A methionine stands out from a helix of Syd, a protein from Moritella, and the two C-terminal helices of a 92-residue minibinder close around it.

The target sequence: MTAAVTDALISFYARCEQLWQTQDYLPQQAFDPEWDSPCFIVDSNHPQLLAGNKAWLPVKRDEITSFSNIESALSIELDPQIADFFGAYFSDHMPASFNDEVIELVQVWSPDDFERLQENTIAHLMMKKTLKQSPTLFIASCVDDMQIIALDNVSGEVVREVLGKGISEVLAPDLATFIGQLTPVLFEQ

The starting binder: SDEETDEKILDDFRDAYYKYIVDPDDEEEVTDDKKIVAATNNQKDKEIRRKKPEKAKKAIIALAKAIKKYADPDDKEEIERMERVIKLLESL

That methionine is Syd's M126. With M127 and L131 it forms a hydrophobic surface, bordered by charged residues such as R116, E119 and K129. All structures and effects here come from a model's assessment of the interface, not from measurement. Each design is compared with the template, the best binder so far.

## Design 1: R50G

R50, in binder helix 3, lies against Syd's W35. Replacing it with glycine leaves predicted affinity about the same, and the template stays. G50 only grazes W35 and R116, which suggests that the arginine's contact contributes little.

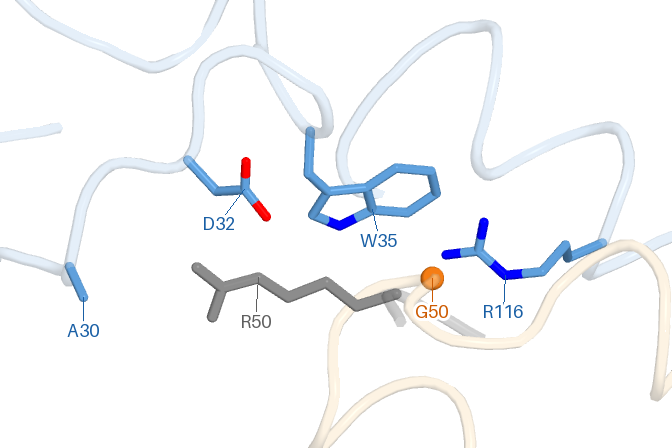
R50G near Syd's W35 and R116, with the old side chain gray, the new residue orange and target residues blue. Dashes in these pictures mark polar contacts in a single prediction; the text follows the consensus of the predictions, so the two can differ.

## Design 2: R81K

In helix 5, R81 rests on Syd's L74 and hydrogen-bonds to its backbone, close to the like-charged K129. The lysine variant is predicted to bind more tightly and becomes the template. K81 keeps both neighbors but loses the hydrogen bond. The binder also shifts, and the local contacts do not explain the gain.

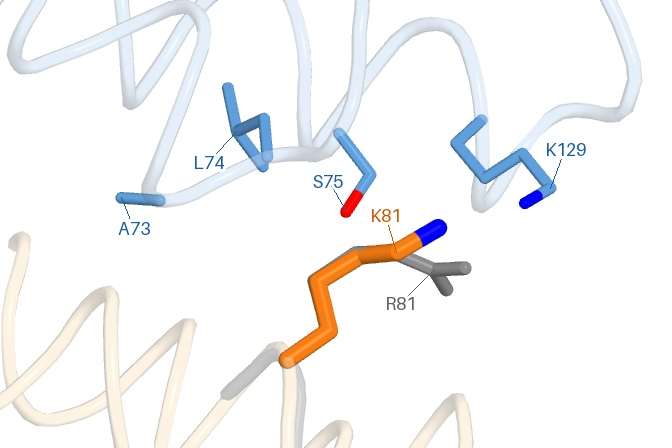
R81K beside Syd's L74 and K129.

## Design 3: D6V/N42M

D6 in helix 1 touches Syd's T130 and forms a salt bridge with K132, while N42 in helix 2 hardly reaches F138. Together the changes are expected to enhance affinity, and both are kept. V6 stays on T130, M42 brushes N120, and binder I36 gains Syd's L163 and G164. Better seating of helix 2 may outweigh the lost salt bridge, though neither change can be credited alone.

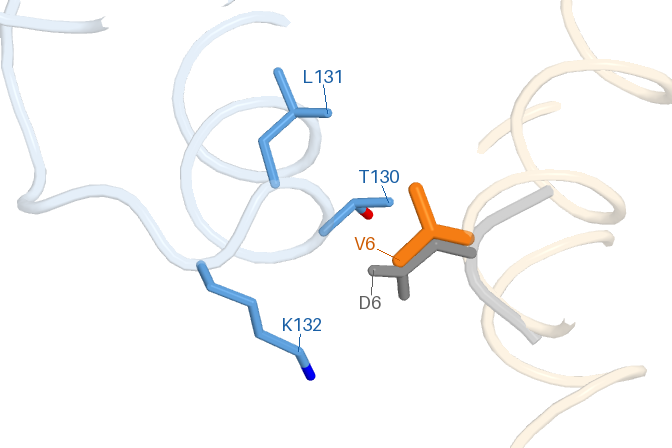
D6V beside Syd's T130, L131 and K132.

## Design 4: K35R/A64G

K35 in helix 2 skims Syd's M127, and A64 in helix 4 sits on M126. The design performs on a par with the template in silico and is set aside. R35 remains peripheral, while G64 nearly lets go of M126, as binder M82 and V85 do entirely. Why this lost packing carries no net cost is unclear.

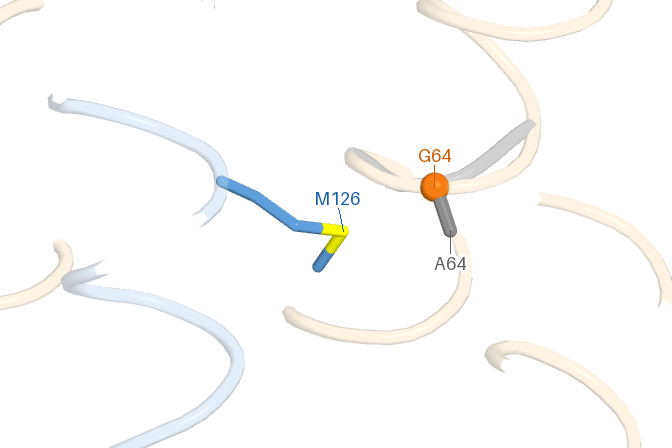
A64G opposite Syd's M126.

## Design 5: K44T

K44 in helix 2 contacts Syd's F138 and S141 and hydrogen-bonds to the D145 backbone. Threonine outperforms it in silico and joins the template. T44 keeps only F138, while binder K34 and V37 now reach Syd's M146 and M127, respectively. A short, uncharged side chain may suit the aromatic ring better than a flexible lysine.

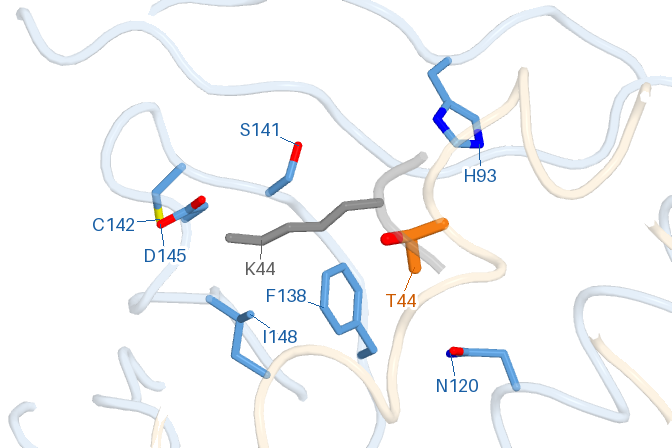
K44T near Syd's F138, S141 and D145.

## Design 6: K57Q/I67Y/K81Y

In helix 4, K57 forms a salt bridge with Syd's E119 and I67 touches M126; K81 leans on Syd's L74. This design is predicted to bind far more weakly and is dropped. Q57 trades the salt bridge for a hydrogen bond, Y67 extends to T130, and Y81 lies against L74 and K129. Lost charge pairing or the bulk of the rings could be responsible.

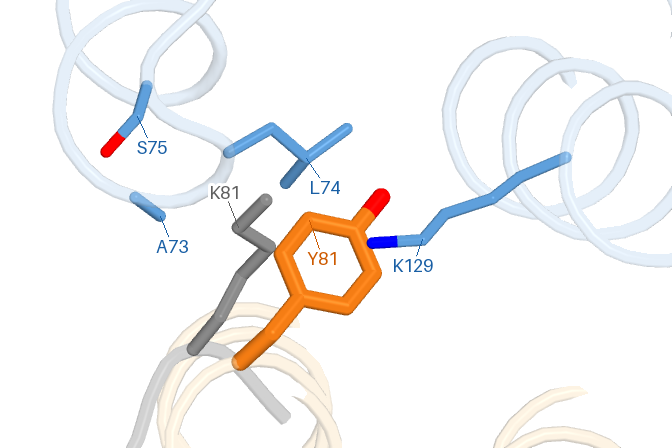
K81Y beside Syd's L74 and K129.

## Design 7: K34L/T40N/K57R

On helix 2, K34 touches Syd's M146 and T40 meets A123 and M127, while K57 pairs with Syd's E119. The changes are expected to reduce affinity, so the template stands. R57 preserves the salt bridge, but neither L34 nor N40 holds a lasting contact. A loosened helix 2 is a plausible cause.

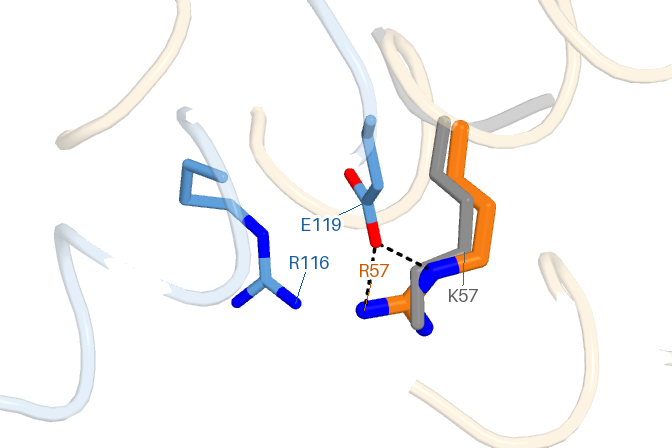
K57R near Syd's R116 and E119.

## Design 8: A39P

A39, in helix 2, has no consistent contact with Syd. The proline variant underperforms in silico and is not adopted. P39 reaches Syd's M127, but binder V37 loses that residue and K34 leaves M146. Proline restricts the backbone and lacks an amide hydrogen, so it may reshape the helix at its neighbors' expense.

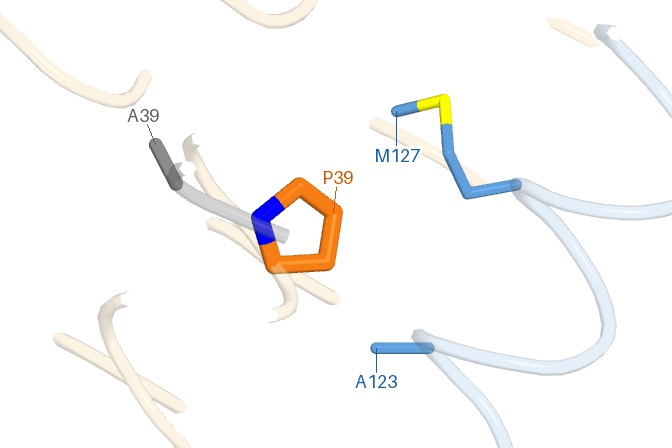
A39P near Syd's A123 and M127, with the old binder laid onto the new pose.

## Design 9: L10Y/K57R

L10 in helix 1 rests on Syd's M127, and K57 pairs with E119 near the like-charged R116. Weaker binding is predicted, and the template is retained. Y10 moves to L131, while R57 keeps the lysine's partners. The ring may fit poorly beside M127, but the arginine cannot be cleared without testing it alone.

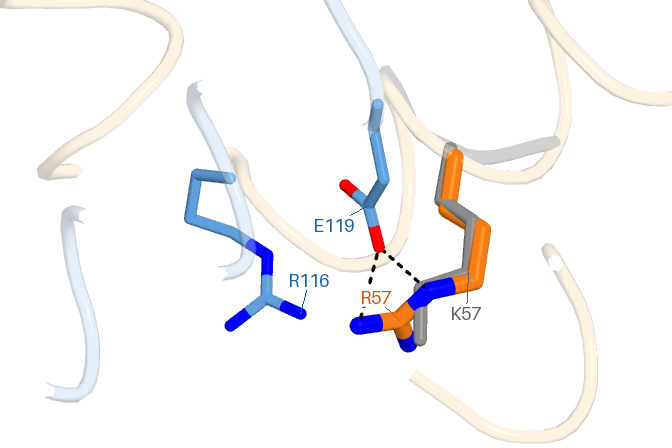
K57R with Syd's R116 and E119.

## Design 10: V6Y/A38Q/R50Y

Binder V6, A38 and R50 touch Syd's T130, M146 and W35, respectively. The combination underperforms the template in silico and is discarded. Y6 finds L131, Q38 hydrogen-bonds to the D145 backbone, and Y50 adds W109 and a hydrogen bond to D92. However, binder N41 and Q43 lose hydrogen bonds around Syd's E119 and N120, which may outweigh these additions.

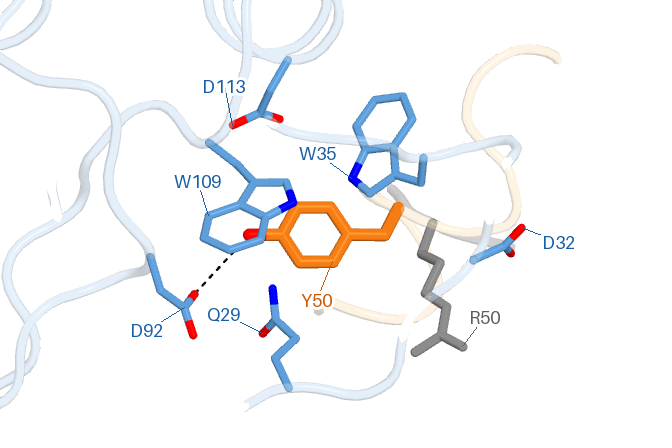
R50Y among Syd's W35, D92 and W109.

## Design 11: K81R

K81 lies on Syd's L74 near K129, and this change restores the starting arginine. Expected affinity hardly moves, so lysine stays. R81 regains its hydrogen bond to the L74 backbone. Lysine's earlier advantage therefore seems to depend on the surrounding sequence or pose.

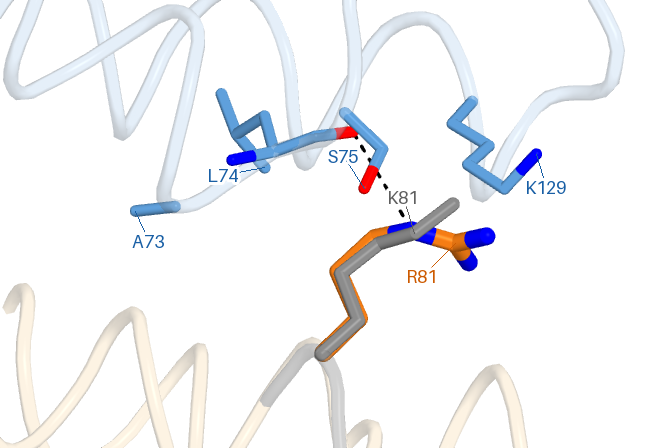
K81R beside Syd's L74 and K129.

## Design 12: V37A

V37 in helix 2 nestles among Syd's M127, L131 and L163. Trimming it to alanine is expected to reduce affinity, and the template is unchanged. A37 touches M146 and L163 but no longer M127 or L131, probably leaving this hydrophobic patch less well covered.

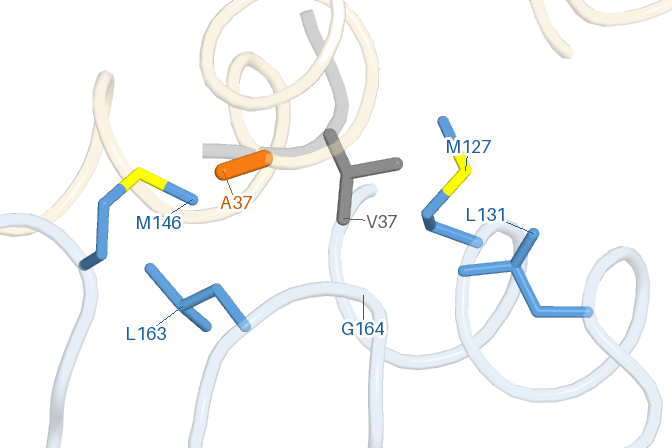
V37A among Syd's M127, L131, M146 and L163.

## Design 13: K81F

K81 touches Syd's L74, with its charge close to that of K129. With phenylalanine, the design is predicted to bind much more weakly and is rejected. F81 contacts both residues, but the binder shifts and helix 1 loses contacts with Syd's T130 and M127. Accommodating a rigid ring apparently costs more than removing the repulsion saves, consistent with the design containing Y81.

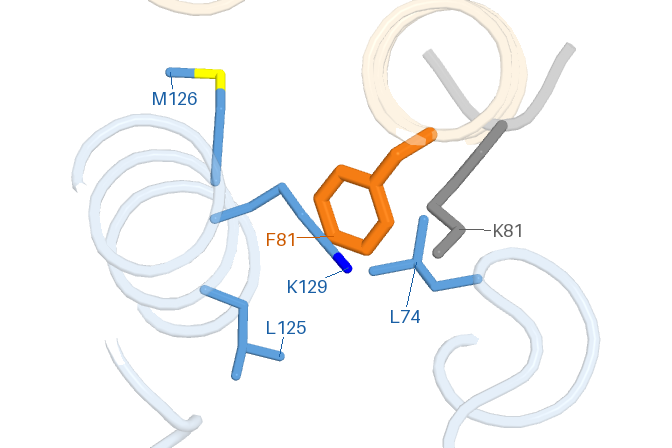
K81F near Syd's L74 and K129, with the old binder laid onto the new pose.

## Design 14: L63I

L63 in helix 4 spans Syd's M126 and M127. Isoleucine makes no appreciable difference in silico, and leucine remains. I63 touches only M126, so the M127 contact from this position appears dispensable.

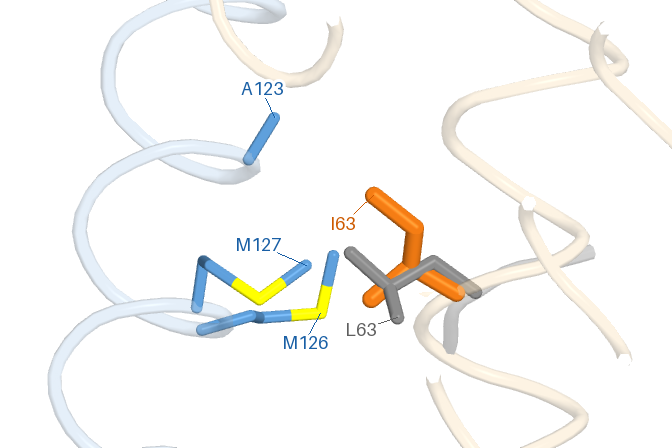
L63I facing Syd's M126 and M127.

## Design 15: M42N/A64L

M42 lightly brushes Syd's N120, while A64 sits directly on M126. The pair is expected to reduce affinity sharply and is not kept. The binder cannot be placed reliably, leaving no new contacts to interpret. Because the starting binder accommodates N42, crowding of M126 by L64 is the likelier cause, though unproven.

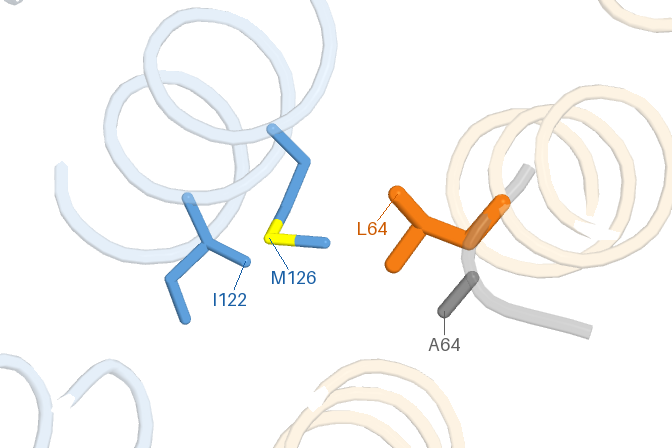
A64L near Syd's I122 and M126.

## Design 16: L10M

L10 lies against Syd's M127. The methionine variant is predicted to bind about as well, leaving the template in place. M10 keeps that contact, suggesting that a flexible hydrophobic chain can do the same job.

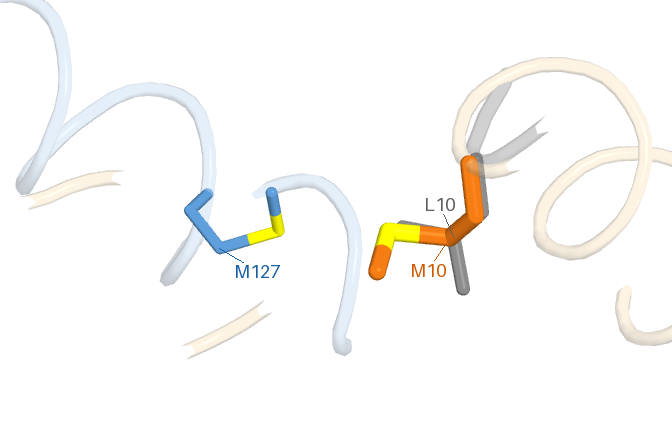
L10M against Syd's M127.

## Design 17: Q43Y

Q43 in helix 2 touches Syd's R116 and hydrogen-bonds to E119 and the N120 backbone. Tyrosine roughly matches it in silico and is not carried forward. Y43 reaches Syd's H93, V106 and L117 and hydrogen-bonds to D113 and the Q107 backbone. The cost of burying polar groups may cancel the benefit of this broader contact.

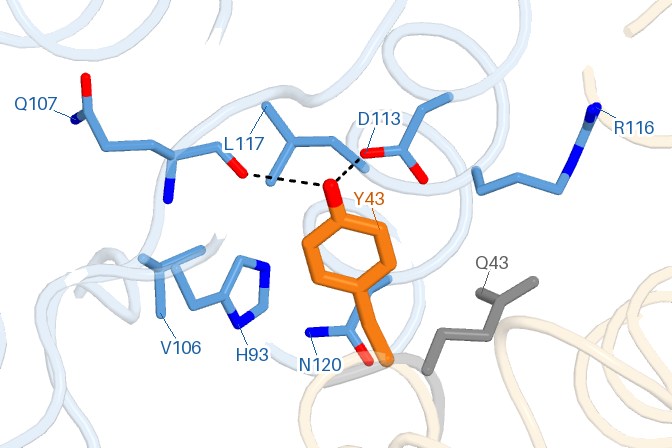
Q43Y among Syd's H93, Q107, D113 and N120.

## Design 18: K35I/V37A/A39P

In helix 2, K35 grazes Syd's M146, V37 contacts M127, L131 and L163, and A39 has no stable partner. The design is predicted to bind more tightly and becomes the template. P39 now sits on Syd's A123, H124 and M127, A37 meets M146, and I35 only skims M127. Binder I36 and T40 gain L131 and F138, respectively.

V37A and A39P each underperform alone in silico, so their effects depend on context. The smaller residue at 37 may let a proline-containing helix settle differently, although the role of K35I is not isolated.

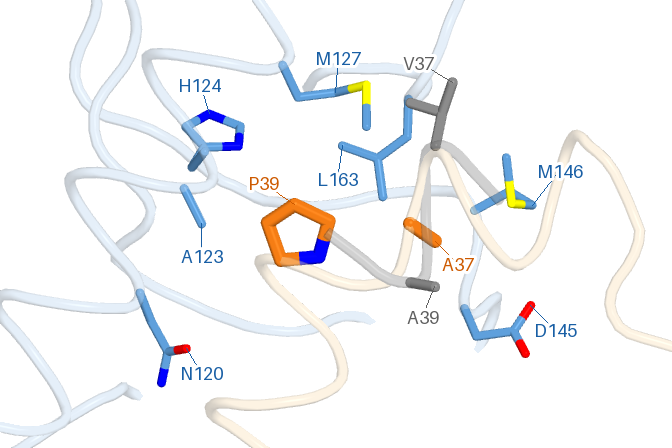
V37A and A39P near Syd's A123, H124, M127 and M146.

## What Syd wants from a binder

The best design carries D6V/K35I/V37A/A39P/N42M/K44T/R81K. Its interface is modelled with confidence, and it far outperforms the starting binder in silico.

Its sequence: SDEETVEKILDDFRDAYYKYIVDPDDEEEVTDDKIIAAPTNMQTDKEIRRKKPEKAKKAIIALAKAIKKYADPDDKEEIEKMERVIKLLESL

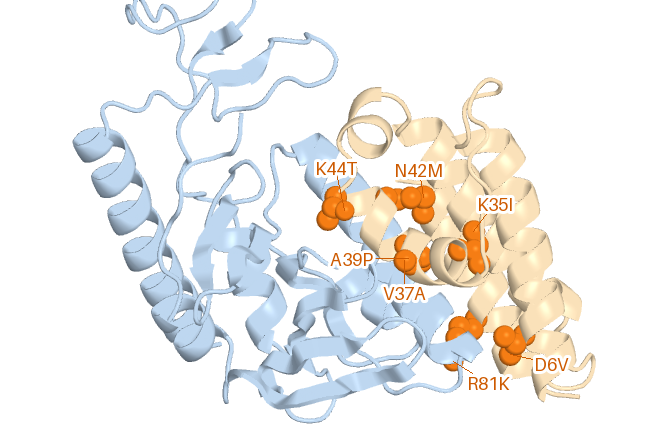
The final complex, with Syd pale blue, the binder pale orange and side chains that differ from the start as orange spheres.

The predictions favor a hydrophobic center around Syd's paired methionines. Binder L63, A64, I67 and M82 surround M126, while L10, F13 and P39 cover M127. Binder V85, L88 and L89 extend this surface toward Syd's A73, L74 and I122. On helix 2, compact threonines at 40 and 44 suit Syd's F138, and A37 and P39 are favored as a set with I35.

At the rim, the favored design pairs binder K46, R49, K51 and K57 with Syd's acidic D92, D113, D32 and E119, respectively. Position 81 does best with a flexible lysine or arginine, despite the nearby positive charge.

The predictions argue against an aromatic ring at 81 and against making V37A or A39P alone. Less certainly, since other changes accompany them, they disfavor a bulky residue at 64, asparagine at 40 and tyrosine at 6 or 10.